Fitting a minibinder to a BrnT family toxin

The surface this binder covers is a stretch of beta strands bordered by a helix and several loops, where aromatic and aliphatic side chains lie among charged ones. It belongs to a bacterial toxin of the BrnT family, and the binder is a 93-residue minibinder with three helices. All structures and binding changes here are computed predictions, with no measurement to confirm them.

Target sequence: MVECPYHGGRPSFEWDEDKSRVNQEKHGVAFETAQLAFLDERRVIAEDLSHSEDEQRYYCFGTVHGGVMTVRFTWRDGRIRIFGAGYWRKGKRLYDRENKKVQRGRDRRPQGR

Starting binder sequence: MELSPETLIEILFQMAESSHNNLSKEALEAIAKGIGEVLPELKEEERGFKAFKERYEEYRKEPSEEKAKLFAGLYEELSSLFNRIRKEVRKAQ

Structure prediction before any mutation:
Amino acid sequence: MVECPYHGGRPSFEWDEDKSRVNQEKHGVAFETAQLAFLDERRVIAEDLSHSEDEQRYYCFGTVHGGVMTVRFTWRDGRIRIFGAGYWRKGKRLYDRENKKVQRGRDRRPQGR
Amino acid sequence: MELSPETLIEILFQMAESSHNNLSKEALEAIAKGIGEVLPELKEEERGFKAFKERYEEYRKEPSEEKAKLFAGLYEELSSLFNRIRKEVRKAQ
């Protein structure tokens, strides 16, 4: 049975609860918390170029509870399916770098030649 | 948690942008499919949404070797649709 995302008030996110529990044990983050990264209007989304057999995978870098969280997700059946999350330094660096570019609109003026 | 249709469309467009200049057919198909699943929740009567859905269905039905001719047009339509949605939501706020 396929539910219409517009009707019934279904969540925009889905995940495997066992994977969420394992992620919390390994990385200190439950997927309930990871979904908050998508509320950050300054979020950065990047394609995950690693091997993927069935679906294209992505990262969302977004601020959650004062830190930049990296969330691994795919789009499935009208929802964001989360399969991994953590506070990783590489994700924070990418978030900060991309938001500097957007915030300024362009590179600083070069004064030299 | 439940995101607004505008936010879901924005995320789908960000997924398309994340490929930079190398958007694959697979990524475009996933994104177009996702937008088609969200569009009825925004405005079913909106002409731009209907036009995009129709263009996506033509792309989907086209044989693989012919899809290249439709690919750039579909991406441009997606970009145009997102910009219109963003403007309309701003006016409503």

At the start, binder M1 and L3 lie against target F13 and make backbone hydrogen bonds with target S12. Along the binder's first helix, L8 and L12 meet target W75, I11 rests on target F38, R43 and I45, and M15 covers target Y58 and F73. Each design is built from and compared with the best so far, called the reference.

The first design makes four substitutions: E2N, S19A, Y59F and N83S. Binder E2, in the opening loop, rests on target G9, and S19, in the first helix, hydrogen bonds to target E47. The other two have no lasting target contact. This design is a better predicted binder and becomes the reference, carrying all four forward. N2 only grazes target R10, P11 and S12, and A19 grazes target E47. Binder S18 gains contact with target I45, while binder E37 and V38 lose contacts with target G78 and W75, respectively. These changes do not readily explain the gain.

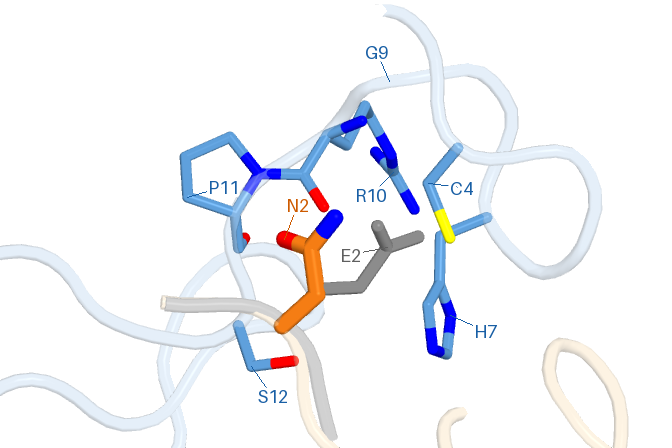
E2N beside target G9, R10, P11 and S12, with the old side chain gray, the new one orange and target residues blue. In every panel, a dashed line is a polar contact in that particular model; only those that persist from model to model count as bonds in the text.

Next come E10D, I11D, M15V and A30S, all in the first helix. E10 forms a salt bridge with target R43, I11 nestles among target F38, R43, I45 and I80, M15 meets target Y58, F73 and W75, and A30 skims that tryptophan. The design scores far below the reference and has no reliable placement on the target. A plausible cause is that aspartate brings a charge into a largely hydrophobic patch, while valine lacks methionine's reach.

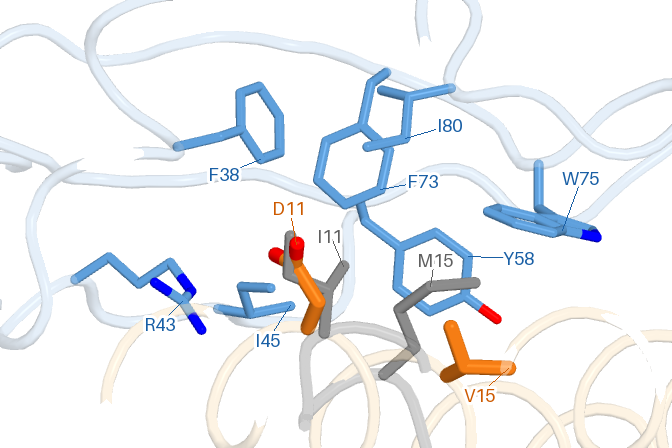
I11D and M15V laid onto the reference pose, near target F38, I45, Y58 and F73.

E10D is then tried alone, shortening the side chain that pairs with target R43. Predicted binding is about the same, so the reference stays. Aspartate keeps the salt bridge, and binder L23 picks up target Q56. This suggests that the previous loss depends on the other substitutions.

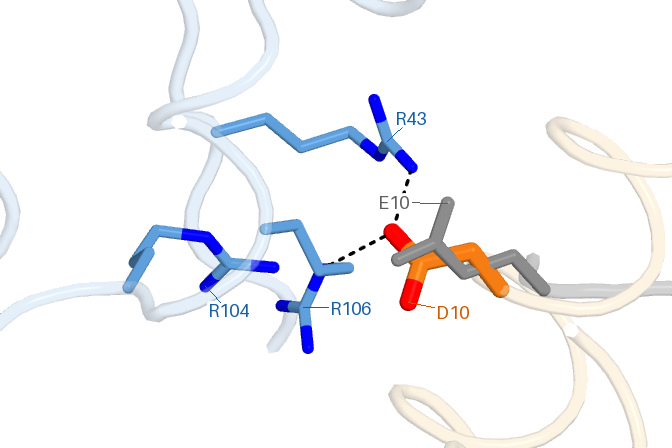
E10D with target R43, R104 and R106.

K91R exchanges one positive residue for another in the third helix, where the lysine has no regular partner on the target. It scores level with the reference and is not kept. Binder L23 again meets target Q56, but the arginine finds no partner either, which probably explains the indifference.

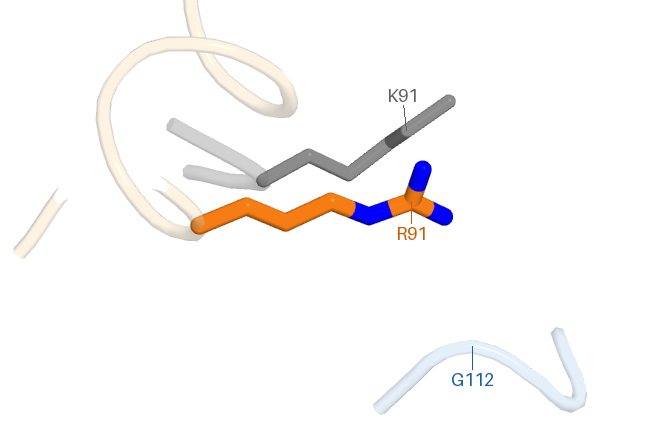
K91R near target G112, with the old binder laid onto the new pose.

S18T adds a methyl group to a first-helix serine lying against target I45, A46 and E47. The prediction hardly moves, and serine stays. Threonine touches target A46, E47 and Y58 and hydrogen bonds to the E47 backbone, so either small hydroxyl side chain seems to fit.

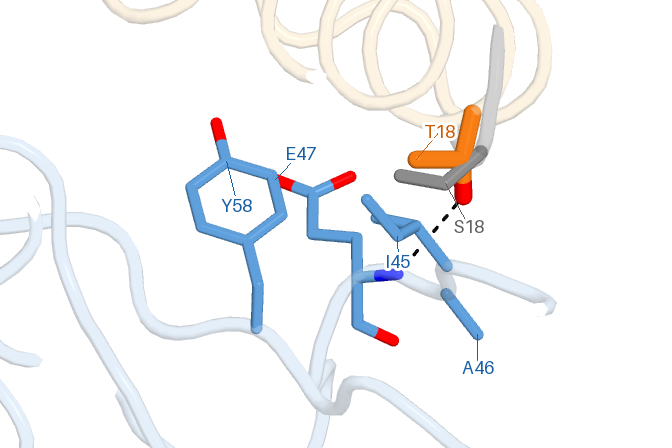
S18T among target I45, A46, E47 and Y58.

E45A removes a negative charge from the second helix, at a position without sustained target contact. The substitution is predicted to stabilize the complex by a large margin, and this design becomes the reference. A45 makes no lasting contact either, but the binder shifts on the target. Binder N22 now hydrogen bonds to target E47 and leans on target L49, and binder A72 meets target W75. Binder M15 loses target W75, and S18 loses target I45. The effect appears indirect: alanine favors helices, and losing the charge may alter how the bundle settles, though the contacts do not establish why.

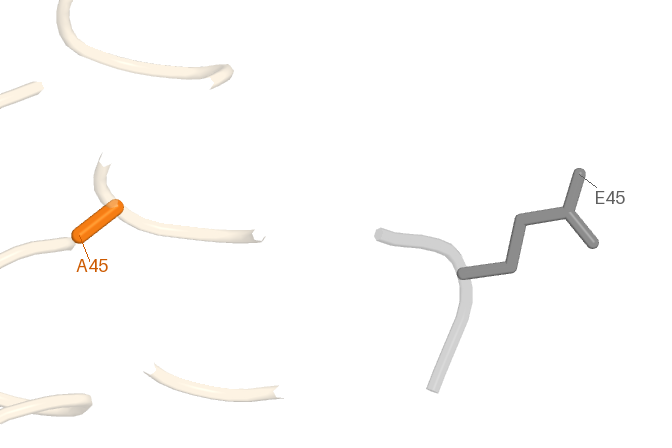
E45A, with the old binder laid onto the new pose and no target residue close enough to draw.

The following design combines L3S, L12W, S18Y and F82Q. L3 lies on target S12 and F13, L12 on target W75, and S18 on target A46, with a hydrogen bond to the target E47 backbone. F82, in the third helix, brushes target Q56. This is a far poorer predicted binder, with no dependable pose. Serine may give up hydrophobic packing in the loop while two large aromatics crowd the first helix, but their effects cannot be separated.

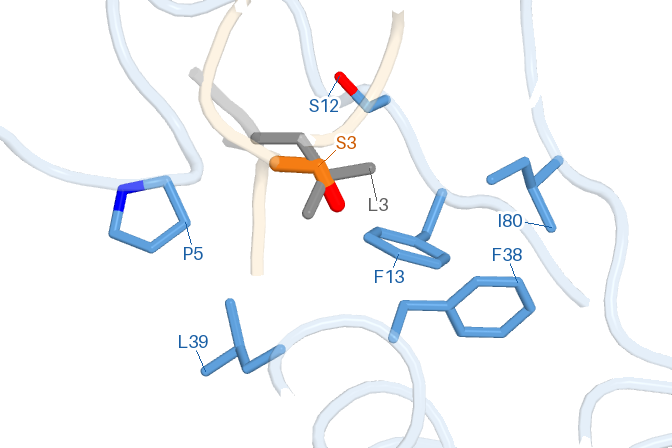
L3S with target S12, F13, F38, L39 and I80.

T7A, S18T, A19R and Y75F arrive together. T7 lightly touches target F38 and R43, S18 holds the target E47 backbone, and A19 sits at the edge of target E47, Q56 and Y58. Binder Y75, in the third helix, hydrogen bonds to target Y58 and rests against target W75. The set is predicted to destabilize the complex greatly, leaving the binder's position uncertain. Since S18T is tolerated in the earlier reference, suspicion falls more on A19R, whose long charged side chain may not fit where alanine does.

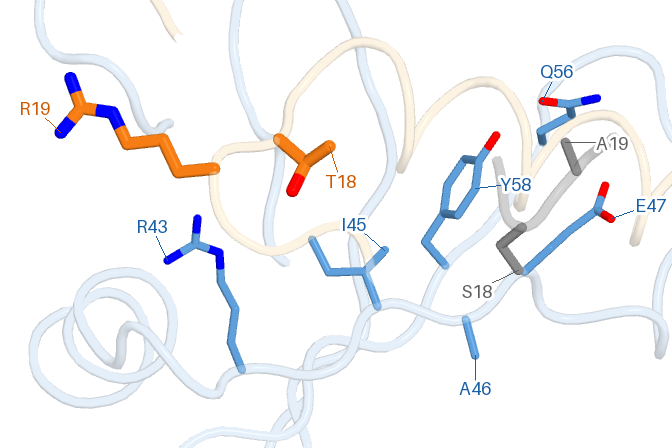
S18T and A19R laid onto the reference pose, near target A46, E47, Q56 and Y58.

Another design carries L12F, M15Y, S18M and Y75I. In the reference, L12 touches target W75, M15 touches target Y58 and F73, S18 meets target A46 and E47, and Y75 spans target Y58 and W75. The result scores far below the reference. F12 still reaches target W75, and Y15 keeps target Y58 and hydrogen bonds to target E47, but leaves target F73. M18 lacks serine's hydrogen bond, and I75 loses hold of the target. Elsewhere, binder L8 leaves target W75, I11 trades target I80 for W75, and N22 loses its bond to target E47. The bulkier first-helix residues probably disturb their neighbors' fit, at a cost that a new hydrogen bond does not repay.

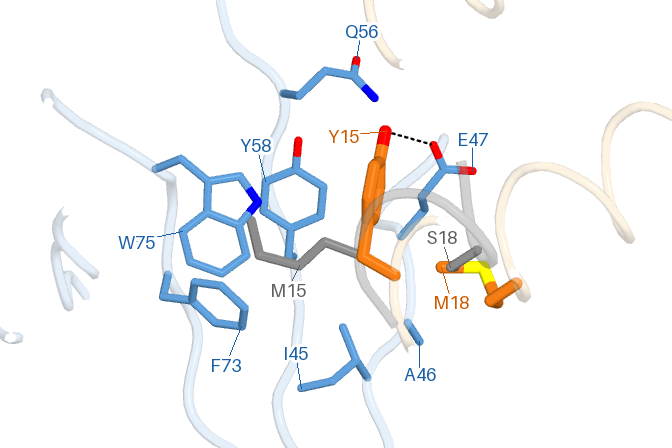
M15Y and S18M with target A46, E47, Y58 and F73.

N2K, H20F, L28F and F59Y range across the opening loop and first two helices. N2 skims the target loop from G9 to S12, and the rest have no persistent contact. Predicted binding is essentially unchanged, and none is carried forward. K2 settles against target G9, while the new aromatic rings stay off the interface, where they presumably have little to contribute.

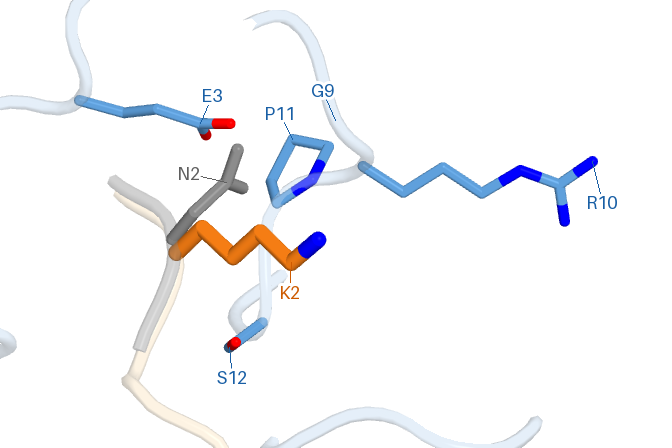
N2K beside target E3, G9, R10, P11 and S12.

L3V trims the loop leucine that lies on target S12 and F13. The design ties with the reference, which keeps its leucine. Valine retains the contact with target F13 and the backbone hydrogen bond to target S12, and binder N2 adds a bond to that serine's backbone. A smaller hydrophobic residue seems sufficient here.

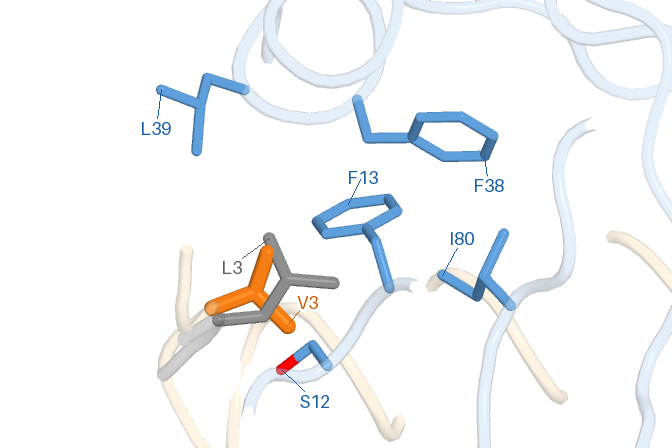
L3V with target S12, F13, F38, L39 and I80.

A72V enlarges the third-helix alanine that rests on target W75. It is neither a better nor a poorer predicted binder, so alanine remains. Valine touches the same ring, suggesting room for extra bulk but little reward for it.

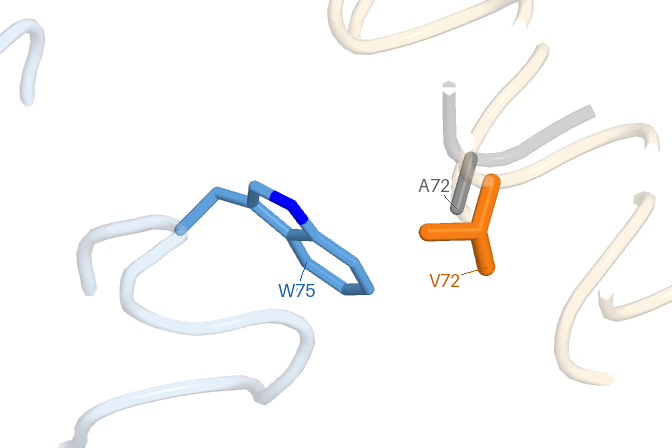
A72V beside target W75.

Y75L replaces the binder tyrosine that hydrogen bonds to target Y58 and leans on target W75. The predicted stability of the complex stays about the same, and the reference stands. Leucine loses the hydrogen bond and only grazes the tryptophan, while binder M15 regains contact with that ring. This may compensate, or the tyrosine may contribute less than its contacts suggest.

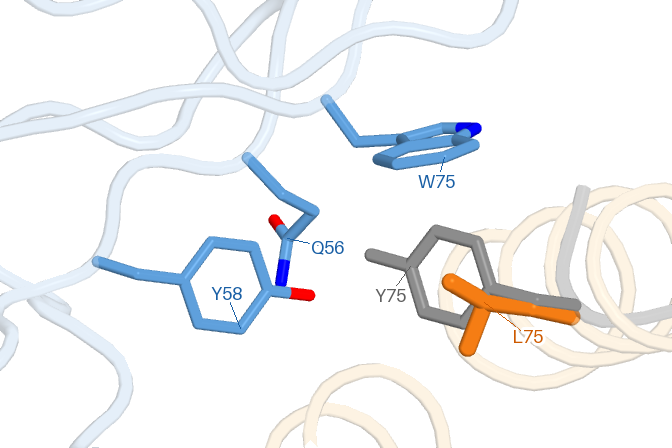
Binder Y75L with target Q56, Y58 and W75.

F59L swaps a ring for an aliphatic side chain at a second-helix position with no regular target contact. It scores alongside the reference and is set aside. Binder M15 again touches target W75, but L59 stays out of the interface, which probably accounts for the tolerance.

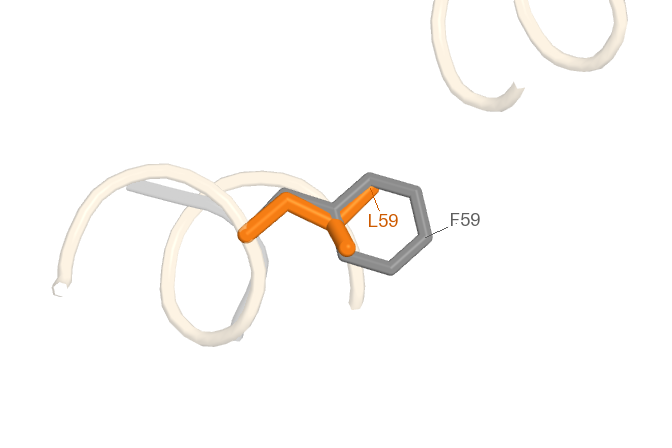
F59L, with no target residue near enough to draw.

L8V, M15F, S18M and A19N all fall in the first helix. L8 contacts target W75, M15 covers target Y58 and F73, S18 meets target A46 and the E47 backbone, and A19 brushes target E47, Q56 and Y58. The design is predicted to bind much more weakly, and no trustworthy pose emerges. Enlarging three neighboring residues may keep the helix off the strands, and methionine cannot replace serine's hydroxyl, though no single substitution can be blamed.

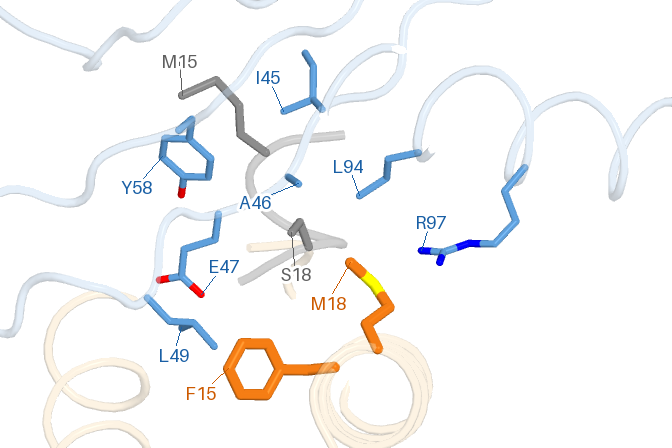
M15F and S18M laid onto the reference pose, near target I45, A46, E47 and Y58.

M1N, Y75Q, S79Y and F82Q alter the binder's tip and third helix. M1 lies among target F13, Q35 and L39, Y75 meets target Y58 and W75, S79 hydrogen bonds to target Q56, and F82 grazes that glutamine. The combination scores far below the reference, without a convincing bound arrangement. Polar asparagine likely suits the hydrophobic site poorly, and tyrosine may be too large at position 79, so both regions could suffer at once.

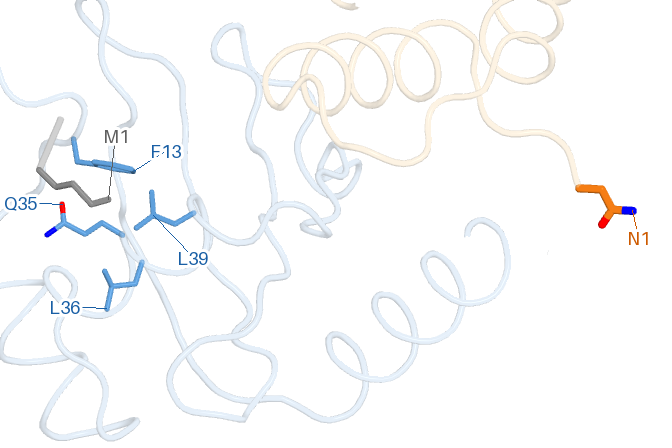
M1N laid onto the reference pose, among target F13, Q35, L36 and L39.

M1I is combined with L12F, Y75L and R90E. M1 occupies the site around target F13 and L39, L12 and Y75 both touch target W75, and R90, in the third helix, has no lasting contact. This is a much poorer predicted binder whose placement is unresolved. Y75L is tolerated alone, which points to the other substitutions or their combination. Branched isoleucine may fit less well than flexible methionine, or changing two neighbors of target W75 together may spoil the packing.

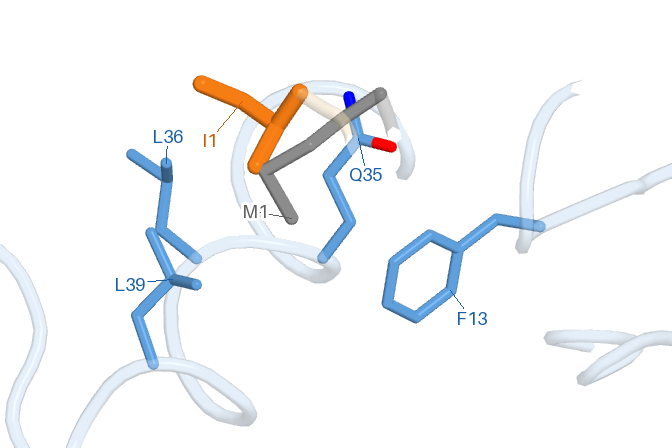
M1I laid onto the reference pose, among target F13, Q35, L36 and L39.

L12I moves the branch point of a first-helix leucine that touches target W75. Predicted binding holds steady, and the substitution is not adopted. Isoleucine keeps the contact and binder M15 joins it on the ring, so an aliphatic residue of the same size appears to serve equally well.

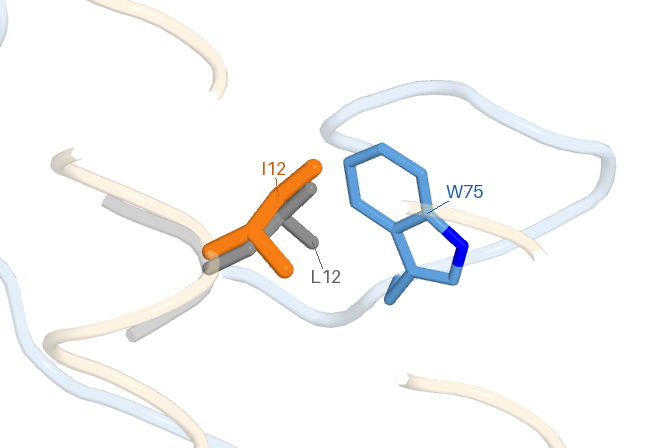
L12I beside target W75.

The best design overall is the one that adds E45A to E2N, S19A, Y59F and N83S. It is predicted to bind far more tightly than the starting binder, and its interface is modelled with confidence.

Final binder sequence: MNLSPETLIEILFQMAESAHNNLSKEALEAIAKGIGEVLPELKEAERGFKAFKERYEEFRKEPSEEKAKLFAGLYEELSSLFSRIRKEVRKAQ

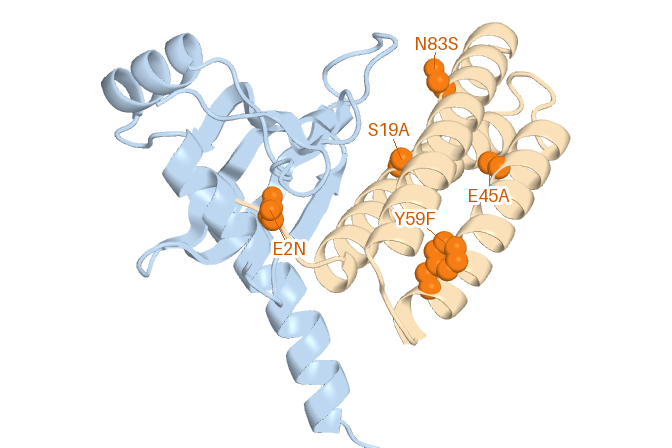
The whole final complex, with the target pale blue, the binder pale orange and side chains that differ from the start as orange spheres.

The predictions favor a binder that covers this target's hydrophobic surface with moderately sized, nonaromatic side chains. Binder M1 and L3 cover target F13 while their backbone bonds to target S12, I11 fills the patch around target F38, I45 and I80, and M15 lies on target Y58 and F73. Binder L8, L12 and A72 surround target W75, joined by Y75 and E76. Valine at binder position 3 or 72, isoleucine at 12 and leucine at 75 are each tolerated without predicted gain.

Around that center, the favored design matches polar groups. Binder Q14 hydrogen bonds to target R43, N22 to target E47 and S79 to target Q56, while binder R86 and K87 form salt bridges with target E47 and D54. Small residues suit binder positions 18 and 19, with a hydroxyl at 18 to reach the target backbone, and alanine is strongly preferred to glutamate at binder position 45, outside the interface. The changes to avoid are inferred from combined substitutions: charged or polar residues at binder positions 1, 3 and 11, and bulkier ones at 12, 15, 18 and 19, where the first helix lies close to the target's strands.